Biochemist: The target is a DUF4352 domain-containing protein from a Dehalococcoidia bacterium: MQITLSSKFTKSPVTTWLSYLLITASFLFSACSGGSSALGRQYQAETLFLLPLDMETVPHVYFQDDDGINKVILPSRTGNELLVLHTKLGNHAAESTTLDIEAEPAEIRTEDGTSFLSLNTLQEATPSTTSFTDKDKFIPFLRGRQEVIRDYHLDGWLVFEVPIDATFSLLRWEISGDVIRIDL

The starting nanobody, numbered sequentially, is: EVQLVESGGGLVQPGGSLRLSCAASGFTLSDYAMAWFRQAPGKEREGVSGIRAGSGRTYYADSVKGRFTISSDNAKNTVYLQMNSLRPEDTAVYYCARLRYFVGGRISPSNAIYWGKGTLVTVSS

The predicted pose of the binder on its target:
Amino acid sequence: MQITLSSKFTKSPVTTWLSYLLITASFLFSACSGGSSALGRQYQAETLFLLPLDMETVPHVYFQDDDGINKVILPSRTGNELLVLHTKLGNHAAESTTLDIEAEPAEIRTEDGTSFLSLNTLQEATPSTTSFTDKDKFIPFLRGRQEVIRDYHLDGWLVFEVPIDATFSLLRWEISGDVIRIDL
Amino acid sequence: EVQLVESGGGLVQPGGSLRLSCAASGFTLSDYAMAWFRQAPGKEREGVSGIRAGSGRTYYADSVKGRFTISSDNAKNTVYLQMNSLRPEDTAVYYCARLRYFVGGRISPSNAIYWGKGTLVTVSS
């Protein structure tokens, strides 16, 4: 039996938010979340929602792939580490939408203005001869090209490579014609 | 398994000093961000100081800047909090935590993944 590395569909509670926003007021309030956690809050755009559930910097991601091969994702440079993000990405308004995670990766920004895109996890993973105690902690990955019908969502992990002492300011995802921005 | 064990708390007079230790096991300290929190009776747990043990980058709450120093000994897998010029309002249970990620600003308890059991510091005449 193989463990799927793709995100899975689950029925999501959909909250429709219909409001008129003043653009200038929106710009003035963009920094309101600086003192509280963004985790566990649902962020909606016109069609999609993003619900970040957990975020952690780690030295590696260790997992068994669908062929039973132990794999590891390691930072490609000395002085870097990985950021893992568990999130739901769902369709609250369209009859159907196509999400292509590798074609339209998520973006994490640091306070110095540098941006890092989510990795293609299966492309970055290599066979591992080292055993780690955190096997399969960060799967399934949010990945691939998937059609998501109304009221359904993807649920999985994204991986970013970031500098070891980065301070994060923004999670941004432009995908399927929507833009979702989360102040961190 | 991850464990954090604090020690070094006790009773001290105002103006005195204490050094808290947090012995970590189950992970390599230099790979993670660590912090000290405190909770006074009837108050919410608040971040005191943080360290990115691999780089040595640190953070201090305004109420403790200049009086407290966070440090790490990566060979001993231990984080320290040197507390000088102690005041009665520093009286609290002090907790060591491993953070989800390093922050250069205010450290929220929601950023902690693993907690120690705490060590009591009492500053009183």
């Amino acid at each position: 039996m193989q463990i799927t590395l793709s995100s899975k569909f689950t029925k999501s509670p959909v909250t429709t938010w219909l409001s008129y926003l003043l653009i200038t007021a929106s710009f003035l309030f963009s920094a309101c979340s600086g003192g509280s956690s963004a985790l566990g809050r649902q962020y909606q755009a016109e069609t999609l929602f993003l619900l970040p559930l957990d975020m952690e910097t780690v030295p590696h991601v260790y997992f068994q792939d669908d062929d039973g091969i132990n794999k590891v994702i390691l930072p490609s440079r000395t002085g870097n580490e990985l950021l893992v993000l568990h999130t739901k990405l769902g369709n609250h308004a369209a009859e159907s939408t196509t999400l292509d995670i590798e074609a339209e990766p998520a973006e994490i920004r640091t306070e110095d203005g540098t941006s890092f895109l989510s990795l293609n996890t299966l492309q970055e993973a290599t066979p591992s001869t080292t055993s780690f105690t955190d096997k399969d902690k960060f799967i399934p990955f949010l990945r691939g090209r998937q059609e998501v019908i109304r009221d359904y969502h993807l649920d999985g992990w994204l991986v970013f490579e970031v500098p070891i002492d980065a301070t994060f300011s923004l999670l941004r995802w432009e995908i399927s014609g929507d833009v979702i921005r989360i102040d961190l | 398994e991850v464990q954090l064990v604090e020690s070094g708390g006790g009773l001290v007079q105002p103006g005195g000093s204490l050094r808290l230790s947090c012995a970590a096991s189950g992970f390599t300290l230099s790979d993670y961000a660590m912090a000290w929190f405190r909770q006074a009776p009837g108050k919410e747990r608040e971040g005191v100081s943080g360290i990115r043990a691999g780089s040595g980058r640190t953070y201090y709450a305004d109420s403790v800047k200049g009086r407290f120093t966070i440090s790490s000994d990566n060979a001993k897998n231990t984080v320290y909090l040197q507390m000088n010029s102690l005041r009665p309002e520093d009286t609290a249970v002090y907790y060591c935590a491993r953070l989800r990620y390093f922050v250069g600003g205010r450290i929220s308890p929601s950023n902690a993944i693993y907690w120690g059991k705490g060590t009591l510091v009492t500053v009183s005449s």

Structural biologist: All structures and outcomes here are predicted rather than measured, so real binding may differ.

Biochemist: Does R52G, in the binder's CDR2, weaken binding?

Structural biologist: Yes, predicted binding weakens sharply. Arg52 forms a salt bridge with the target's Glu81 and lies against its Ile164, hydrogen-bonding to that residue's backbone. Glycine has no side chain to do this, which probably explains why no reliable pose emerges. The starting design remains our baseline.

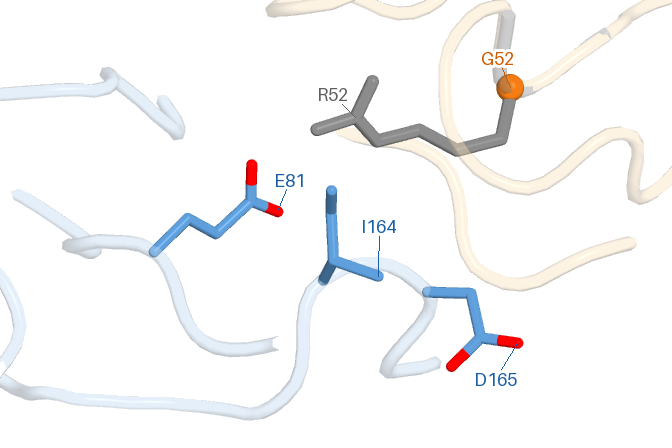
R52G overlaid on the baseline pose, with the old side chain gray, the new residue orange, and target Glu81, Ile164 and Asp165 blue. In every panel, a dashed line is a polar contact in that particular model; the text goes by what most predictions agree on, which may be fewer bonds.

Biochemist: Explain what Y32G, R57E and Y101R do together.

Structural biologist: They severely impair predicted binding. In the baseline, CDR1's Tyr32 rests on target Pro59, CDR2's Arg57 hydrogen-bonds to target Asp165's backbone, and CDR3's Tyr101 covers target Met55 and Phe168. The variant cannot be placed reliably. Losing aromatic packing or bringing an acid near Asp165 could each contribute.

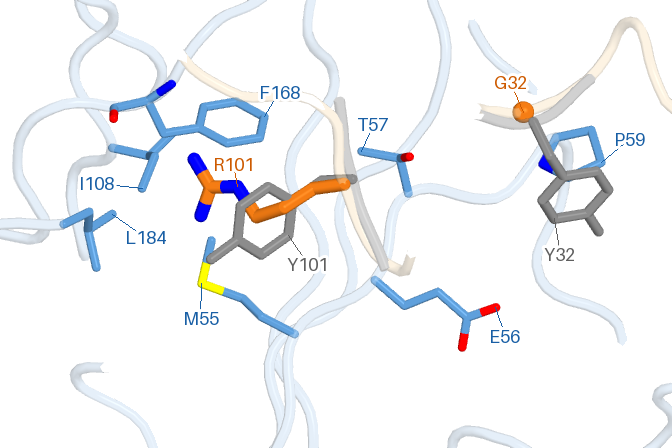
Y101R and Y32G overlaid on the baseline pose, with target Met55, Pro59 and Phe168.

Biochemist: How does predicted affinity change with D31W, Y32Q and S55R?

Structural biologist: Predicted affinity falls steeply. The binder's Asp31 and Tyr32 both lean on target Pro59, while Ser55 in CDR2 grazes target Ile164 and Asp165. Two bulkier side chains and a lost ring may spoil that fit, but there is no dependable pose to check.

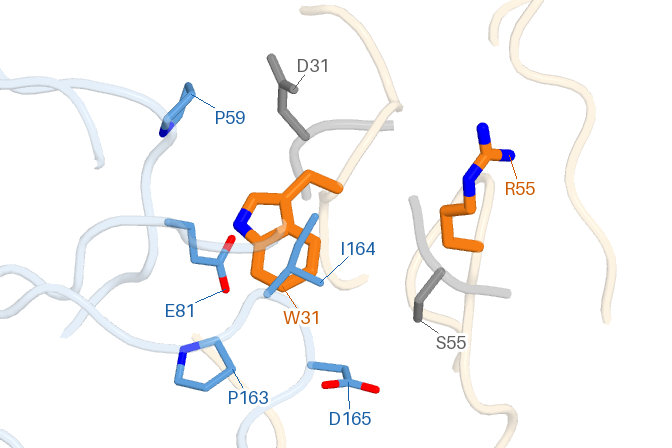
D31W and S55R superimposed on the baseline, with target Pro59, Ile164 and Asp165.

Biochemist: Is the G104S variant predicted to bind more strongly?

Structural biologist: Yes, stronger binding is predicted. Gly104 in CDR3 only brushes target Thr167, whereas serine hydrogen-bonds to target Glu111. A small hydroxyl is a natural partner for a carboxylate, which plausibly explains the gain. The binder's Ser55 also settles against target Asp165. This becomes the baseline.

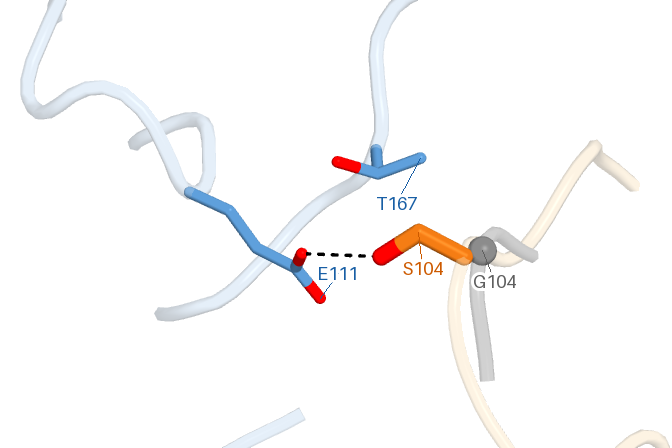
G104S with target Glu111 and Thr167.

Biochemist: Combining R57K, S104G and P109A would impair recognition. True?

Structural biologist: True, predicted recognition suffers. Lys57 still touches target Asp165 but lacks arginine's hydrogen bond to its backbone, and Gly104 gives up the bond to target Glu111. The binder's Arg52 and Ser55 also lose their packing against Asp165. Neither residue at 109 makes steady contact, so the lost hydrogen bonds seem likelier causes.

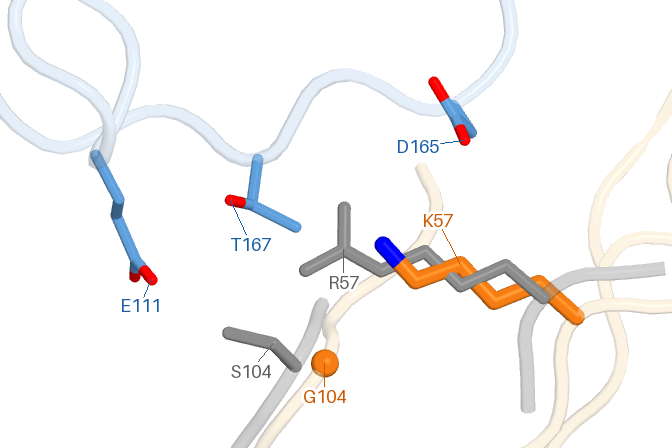
R57K and S104G with target Glu111, Asp165 and Thr167.

Biochemist: Do Y32K, G54R and Y101F weaken binding?

Structural biologist: Yes, greatly, according to the prediction, and no convincing pose remains. Lysine replaces the ring on target Pro59, arginine adds bulk where Gly54 skims target Ile164, and phenylalanine removes the hydroxyl from the ring on target Met55 and Phe168. The last is chemically mildest, but their effects cannot be separated.

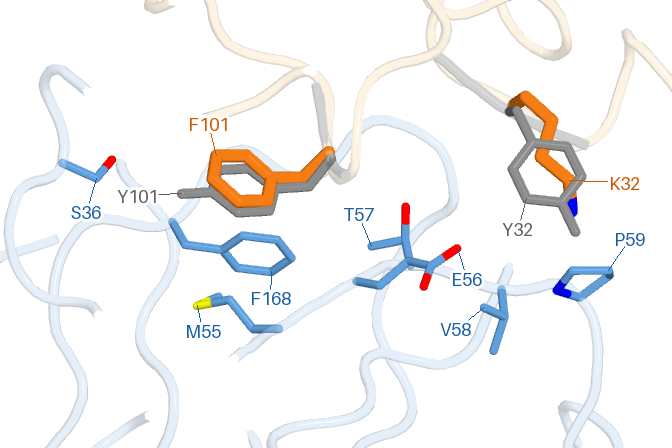
Y101F and Y32K overlaid on the baseline pose, with target Met55, Pro59 and Phe168.

Biochemist: Explain what V103P, S108D and I113M, all in CDR3, do to binding.

Structural biologist: They are expected to impair it badly. Pro103 grazes target Thr167 and Met113 meets target Glu56, like their predecessors. Asp108, however, loses serine's hydrogen bond to the target's Gly35 backbone and only brushes its Ser36. The binder's Phe102 leaves Thr167, and its Arg52 and Ser55 stop packing against target Asp165, although Ser55 gains a hydrogen bond there. Proline may reshape the loop, but no single cause is isolated.

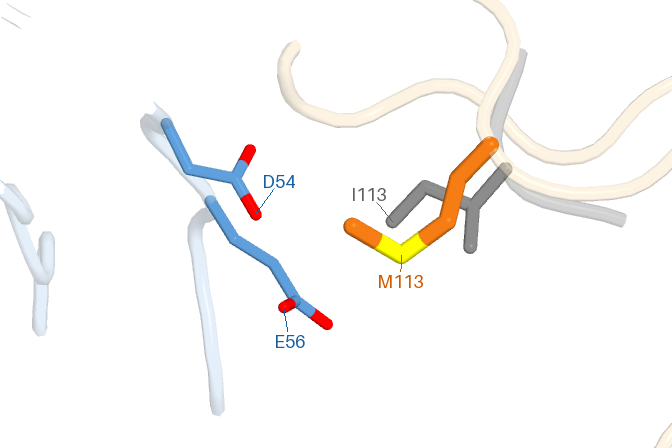
I113M with target Asp54 and Glu56.

Biochemist: Describe the change in predicted affinity from S108Y.

Structural biologist: Predicted affinity holds about steady. Tyrosine trades serine's hydrogen bond for packing against target Gly34 and Gly35. Elsewhere, binder Arg100 reaches target Leu39, binder Ile113 leaves target Glu56, and binder Ser55 switches from packing to hydrogen bonding with target Asp165. Gains and losses may cancel, and the baseline keeps Ser108.

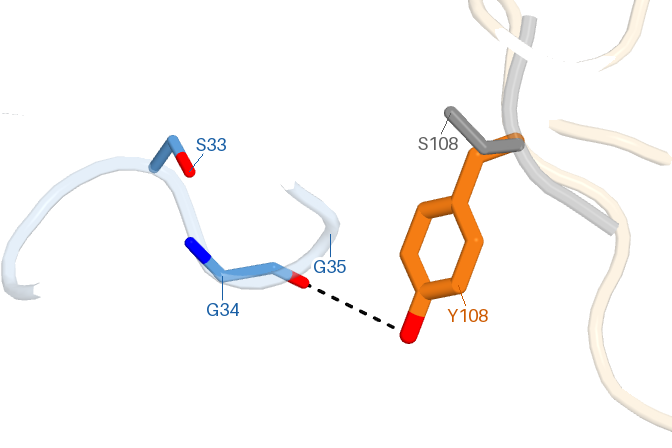
S108Y with target Ser33, Gly34 and Gly35.

Biochemist: Is the variant with R52L, R57K and S104G predicted to bind more strongly?

Structural biologist: No, it is predicted to bind far more weakly, with no settled pose. Leucine cannot replace Arg52's salt bridge to target Glu81. The other two substitutions probably cost the hydrogen bonds to target Asp165 and Glu111, as they do alongside P109A.

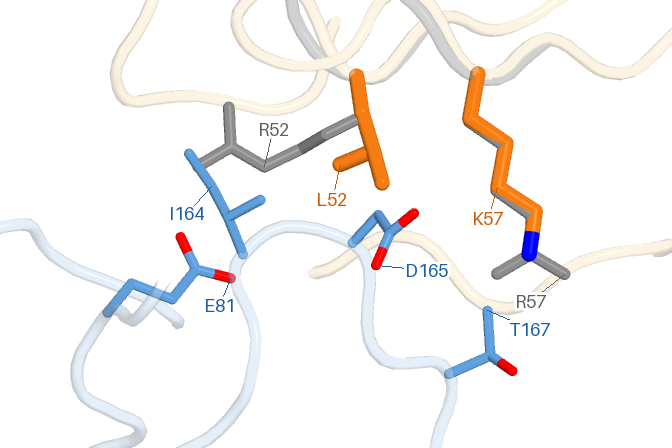
R52L and R57K superimposed on the baseline, with target Glu81, Ile164 and Asp165.

Biochemist: Y32F, R52L and S104G would impair recognition. True?

Structural biologist: True, modelled recognition is much poorer, and the placement is uncertain. Phenylalanine keeps a ring that could cover target Pro59, but the side chains serving target Glu81 and Glu111 are gone. Retaining the binder's Arg57 does not appear to compensate.

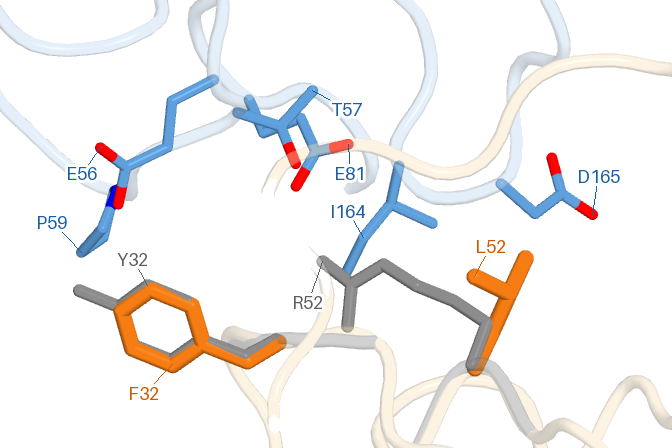
R52L and Y32F overlaid on the baseline pose, with target Pro59, Glu81 and Ile164.

Biochemist: Does S55D alone weaken binding?

Structural biologist: Yes, the predicted loss is large. Ser55 sits against target Asp165, so aspartate would bring two negative charges together. Repulsion is a reasonable inference, though the variant yields no trustworthy pose to show it.

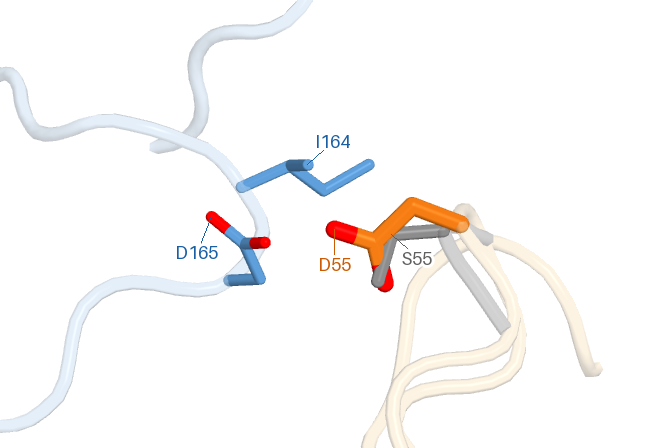
S55D superimposed on the baseline, with target Ile164 and Asp165.

Biochemist: Explain the effect of R52W, F102S and V103N.

Structural biologist: They greatly impair computed binding and leave the pose unresolved. Tryptophan offers bulk but no positive charge for target Glu81. In CDR3, Phe102 rests on target Thr167 and Val103 lightly touches it, so making both polar may also remove useful packing.

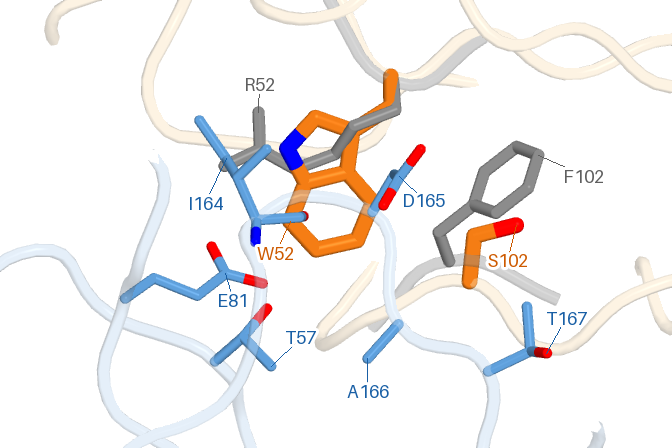
R52W and F102S overlaid on the baseline pose, with target Glu81, Ile164 and Thr167.

Biochemist: What happens to predicted affinity with R52V, R57E and S104Y?

Structural biologist: Predicted affinity drops sharply, with no reliable complex. The two binder arginines face target Glu81 and Asp165, so neutralizing one and reversing the other probably suits that acidic surface poorly. Tyrosine may also be too long to reproduce serine's bond to target Glu111.

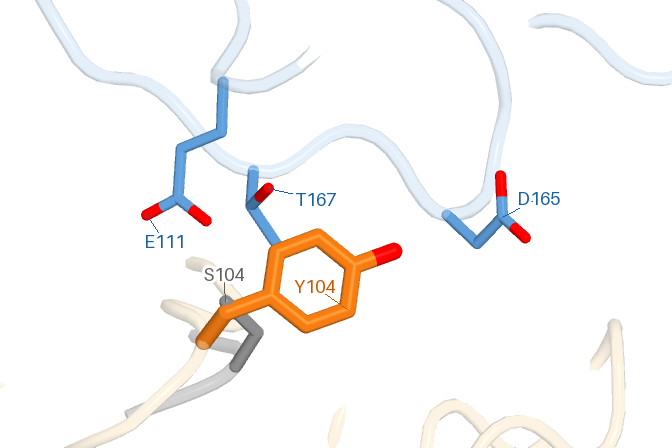
S104Y superimposed on the baseline, with target Glu111, Asp165 and Thr167.

Biochemist: Is stronger binding predicted for R52V, S55N and R106T?

Structural biologist: No, far weaker binding is expected, and the binder finds no clear position. Valine cannot pair with target Glu81, and asparagine enlarges the residue against target Asp165. Arg106 in CDR3 has no steady target contact, so the CDR2 substitutions are the more obvious suspects.

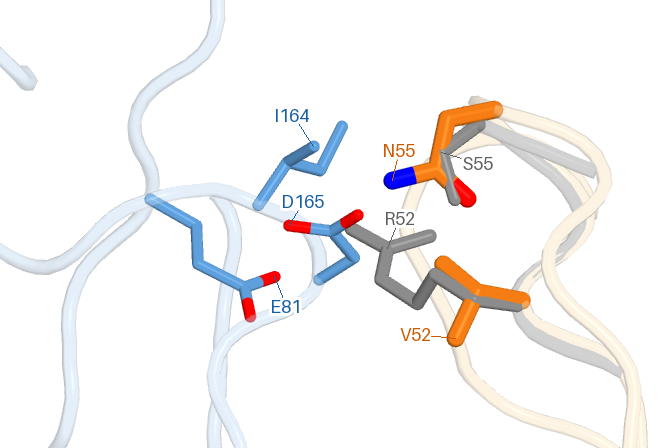
R52V and S55N overlaid on the baseline pose, with target Glu81, Ile164 and Asp165.

Biochemist: Y32K, R52H and S110G would impair recognition. True?

Structural biologist: True, predicted recognition is severely impaired, with no dependable pose. Histidine is shorter than arginine and mostly neutral, making it a doubtful partner for target Glu81. The variant also removes the ring on target Pro59 and the CDR3 serine that touches target Gly34 and hydrogen-bonds to its backbone.

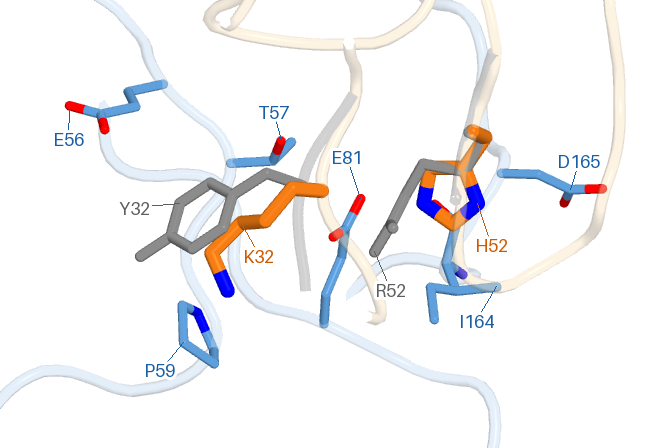
R52H and Y32K superimposed on the baseline, with target Pro59, Glu81 and Ile164.

Biochemist: Do R52K, Y101W and S110G weaken binding?

Structural biologist: No, they strengthen it in the prediction. Lys52 keeps the salt bridge to target Glu81 and the packing against target Ile164, though it loses the hydrogen bond to Ile164 and the contact with target Asp165. Trp101 still covers target Met55 and Phe168, and its larger ring also reaches the target's Gly35, Ser36 and Leu39.

Gly110 exchanges the contacts with target Gly34 for a hydrogen bond from its own backbone to Ser36. The backbone of binder Asn111 also bonds to Ser36, while binder Ser55 switches from packing to hydrogen bonding with Asp165. Retained charge and broader packing plausibly help, but the credit belongs to the combination, which becomes the baseline.

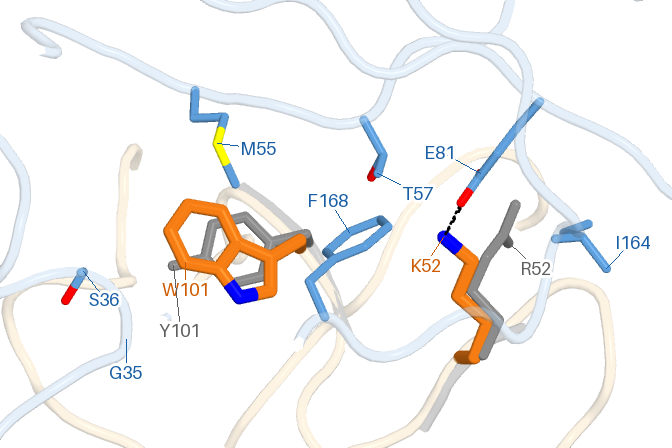
Y101W and R52K with target Gly35, Ser36, Met55, Glu81, Ile164 and Phe168.

Biochemist: Explain what R57K, W101Y and S104G do to binding.

Structural biologist: They impair predicted binding. Tyr101 keeps target Met55 and Phe168, adds target Thr57 and hydrogen-bonds to target Gly35's backbone, but loses tryptophan's packing against Gly35, Ser36 and Leu39. Lys57 still touches target Asp165, yet neither it nor binder Ser55 hydrogen-bonds there, and Gly104 loses target Glu111. Any of these losses could contribute.

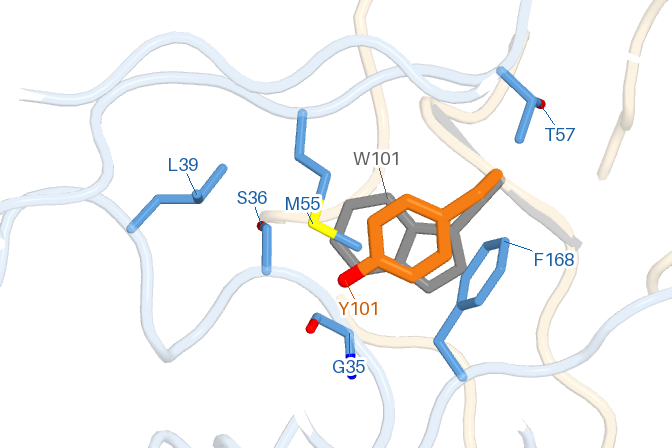
W101Y with target Gly35, Ser36, Leu39, Met55, Thr57 and Phe168.

Biochemist: Describe the change in predicted affinity from R100W.

Structural biologist: Predicted affinity falls dramatically. Arg100 in CDR3 forms a salt bridge with target Asp54, lies along target Met55 and hydrogen-bonds through its backbone to target Thr57. Tryptophan gives no credible pose, probably because it removes the charge, and its bulk may also disturb the backbone pairing.

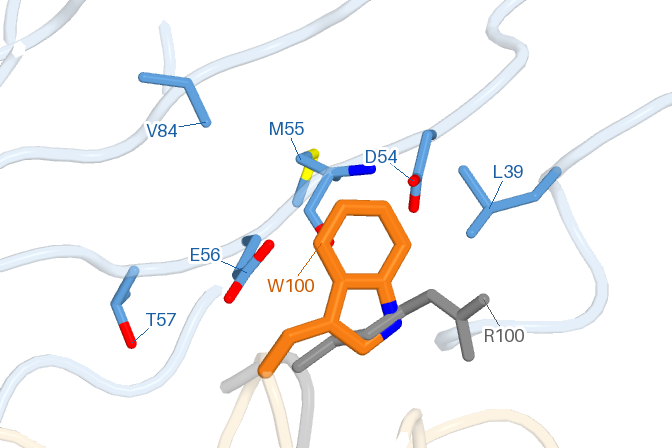
R100W overlaid on the baseline pose, with target Asp54, Met55 and Thr57.

Biochemist: Which design is best overall?

Structural biologist: The one carrying R52K, Y101W, G104S and S110G, which is predicted to bind far better than the start: EVQLVESGGGLVQPGGSLRLSCAASGFTLSDYAMAWFRQAPGKEREGVSGIKAGSGRTYYADSVKGRFTISSDNAKNTVYLQMNSLRPEDTAVYYCARLRWFVSGRISPGNAIYWGKGTLVTVSS

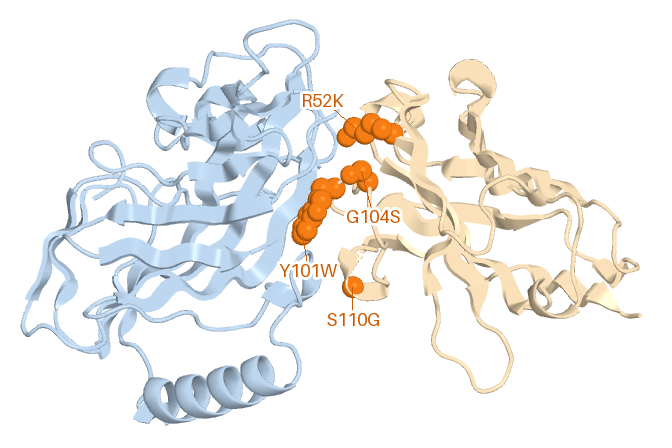
The final complex, with the target pale blue, the binder pale orange and side chains that differ from the start as orange spheres.

Biochemist: What does this target want from a binder?

Structural biologist: The predictions favor positive charges and hydrogen-bond donors facing its acidic residues. Single substitutions support binder Arg100 against target Asp54, Ser104 against target Glu111, and a long basic side chain at binder position 52 against target Glu81. Arginine serves there, as does lysine in the final combination, while every variant with another residue there fares much worse. At binder position 57, arginine bonds to target Asp165's backbone where lysine does not, though that substitution is never isolated. Binder Arg98 also pairs with target Glu56, but is never varied.

The predictions also favor aromatic packing: binder Tyr32 on target Pro59, Phe102 on target Thr167, and Trp101 across target Leu39, Met55 and Phe168, with the binder's backbone at 110 and 111 bonding to target Ser36. That evidence comes from combined substitutions, so it is less certain. They disfavor stripping away those rings, removing the charge at binder position 52 or 100, and placing an acid beside target Asp165, most clearly at binder position 55, where a small, neutral serine fits.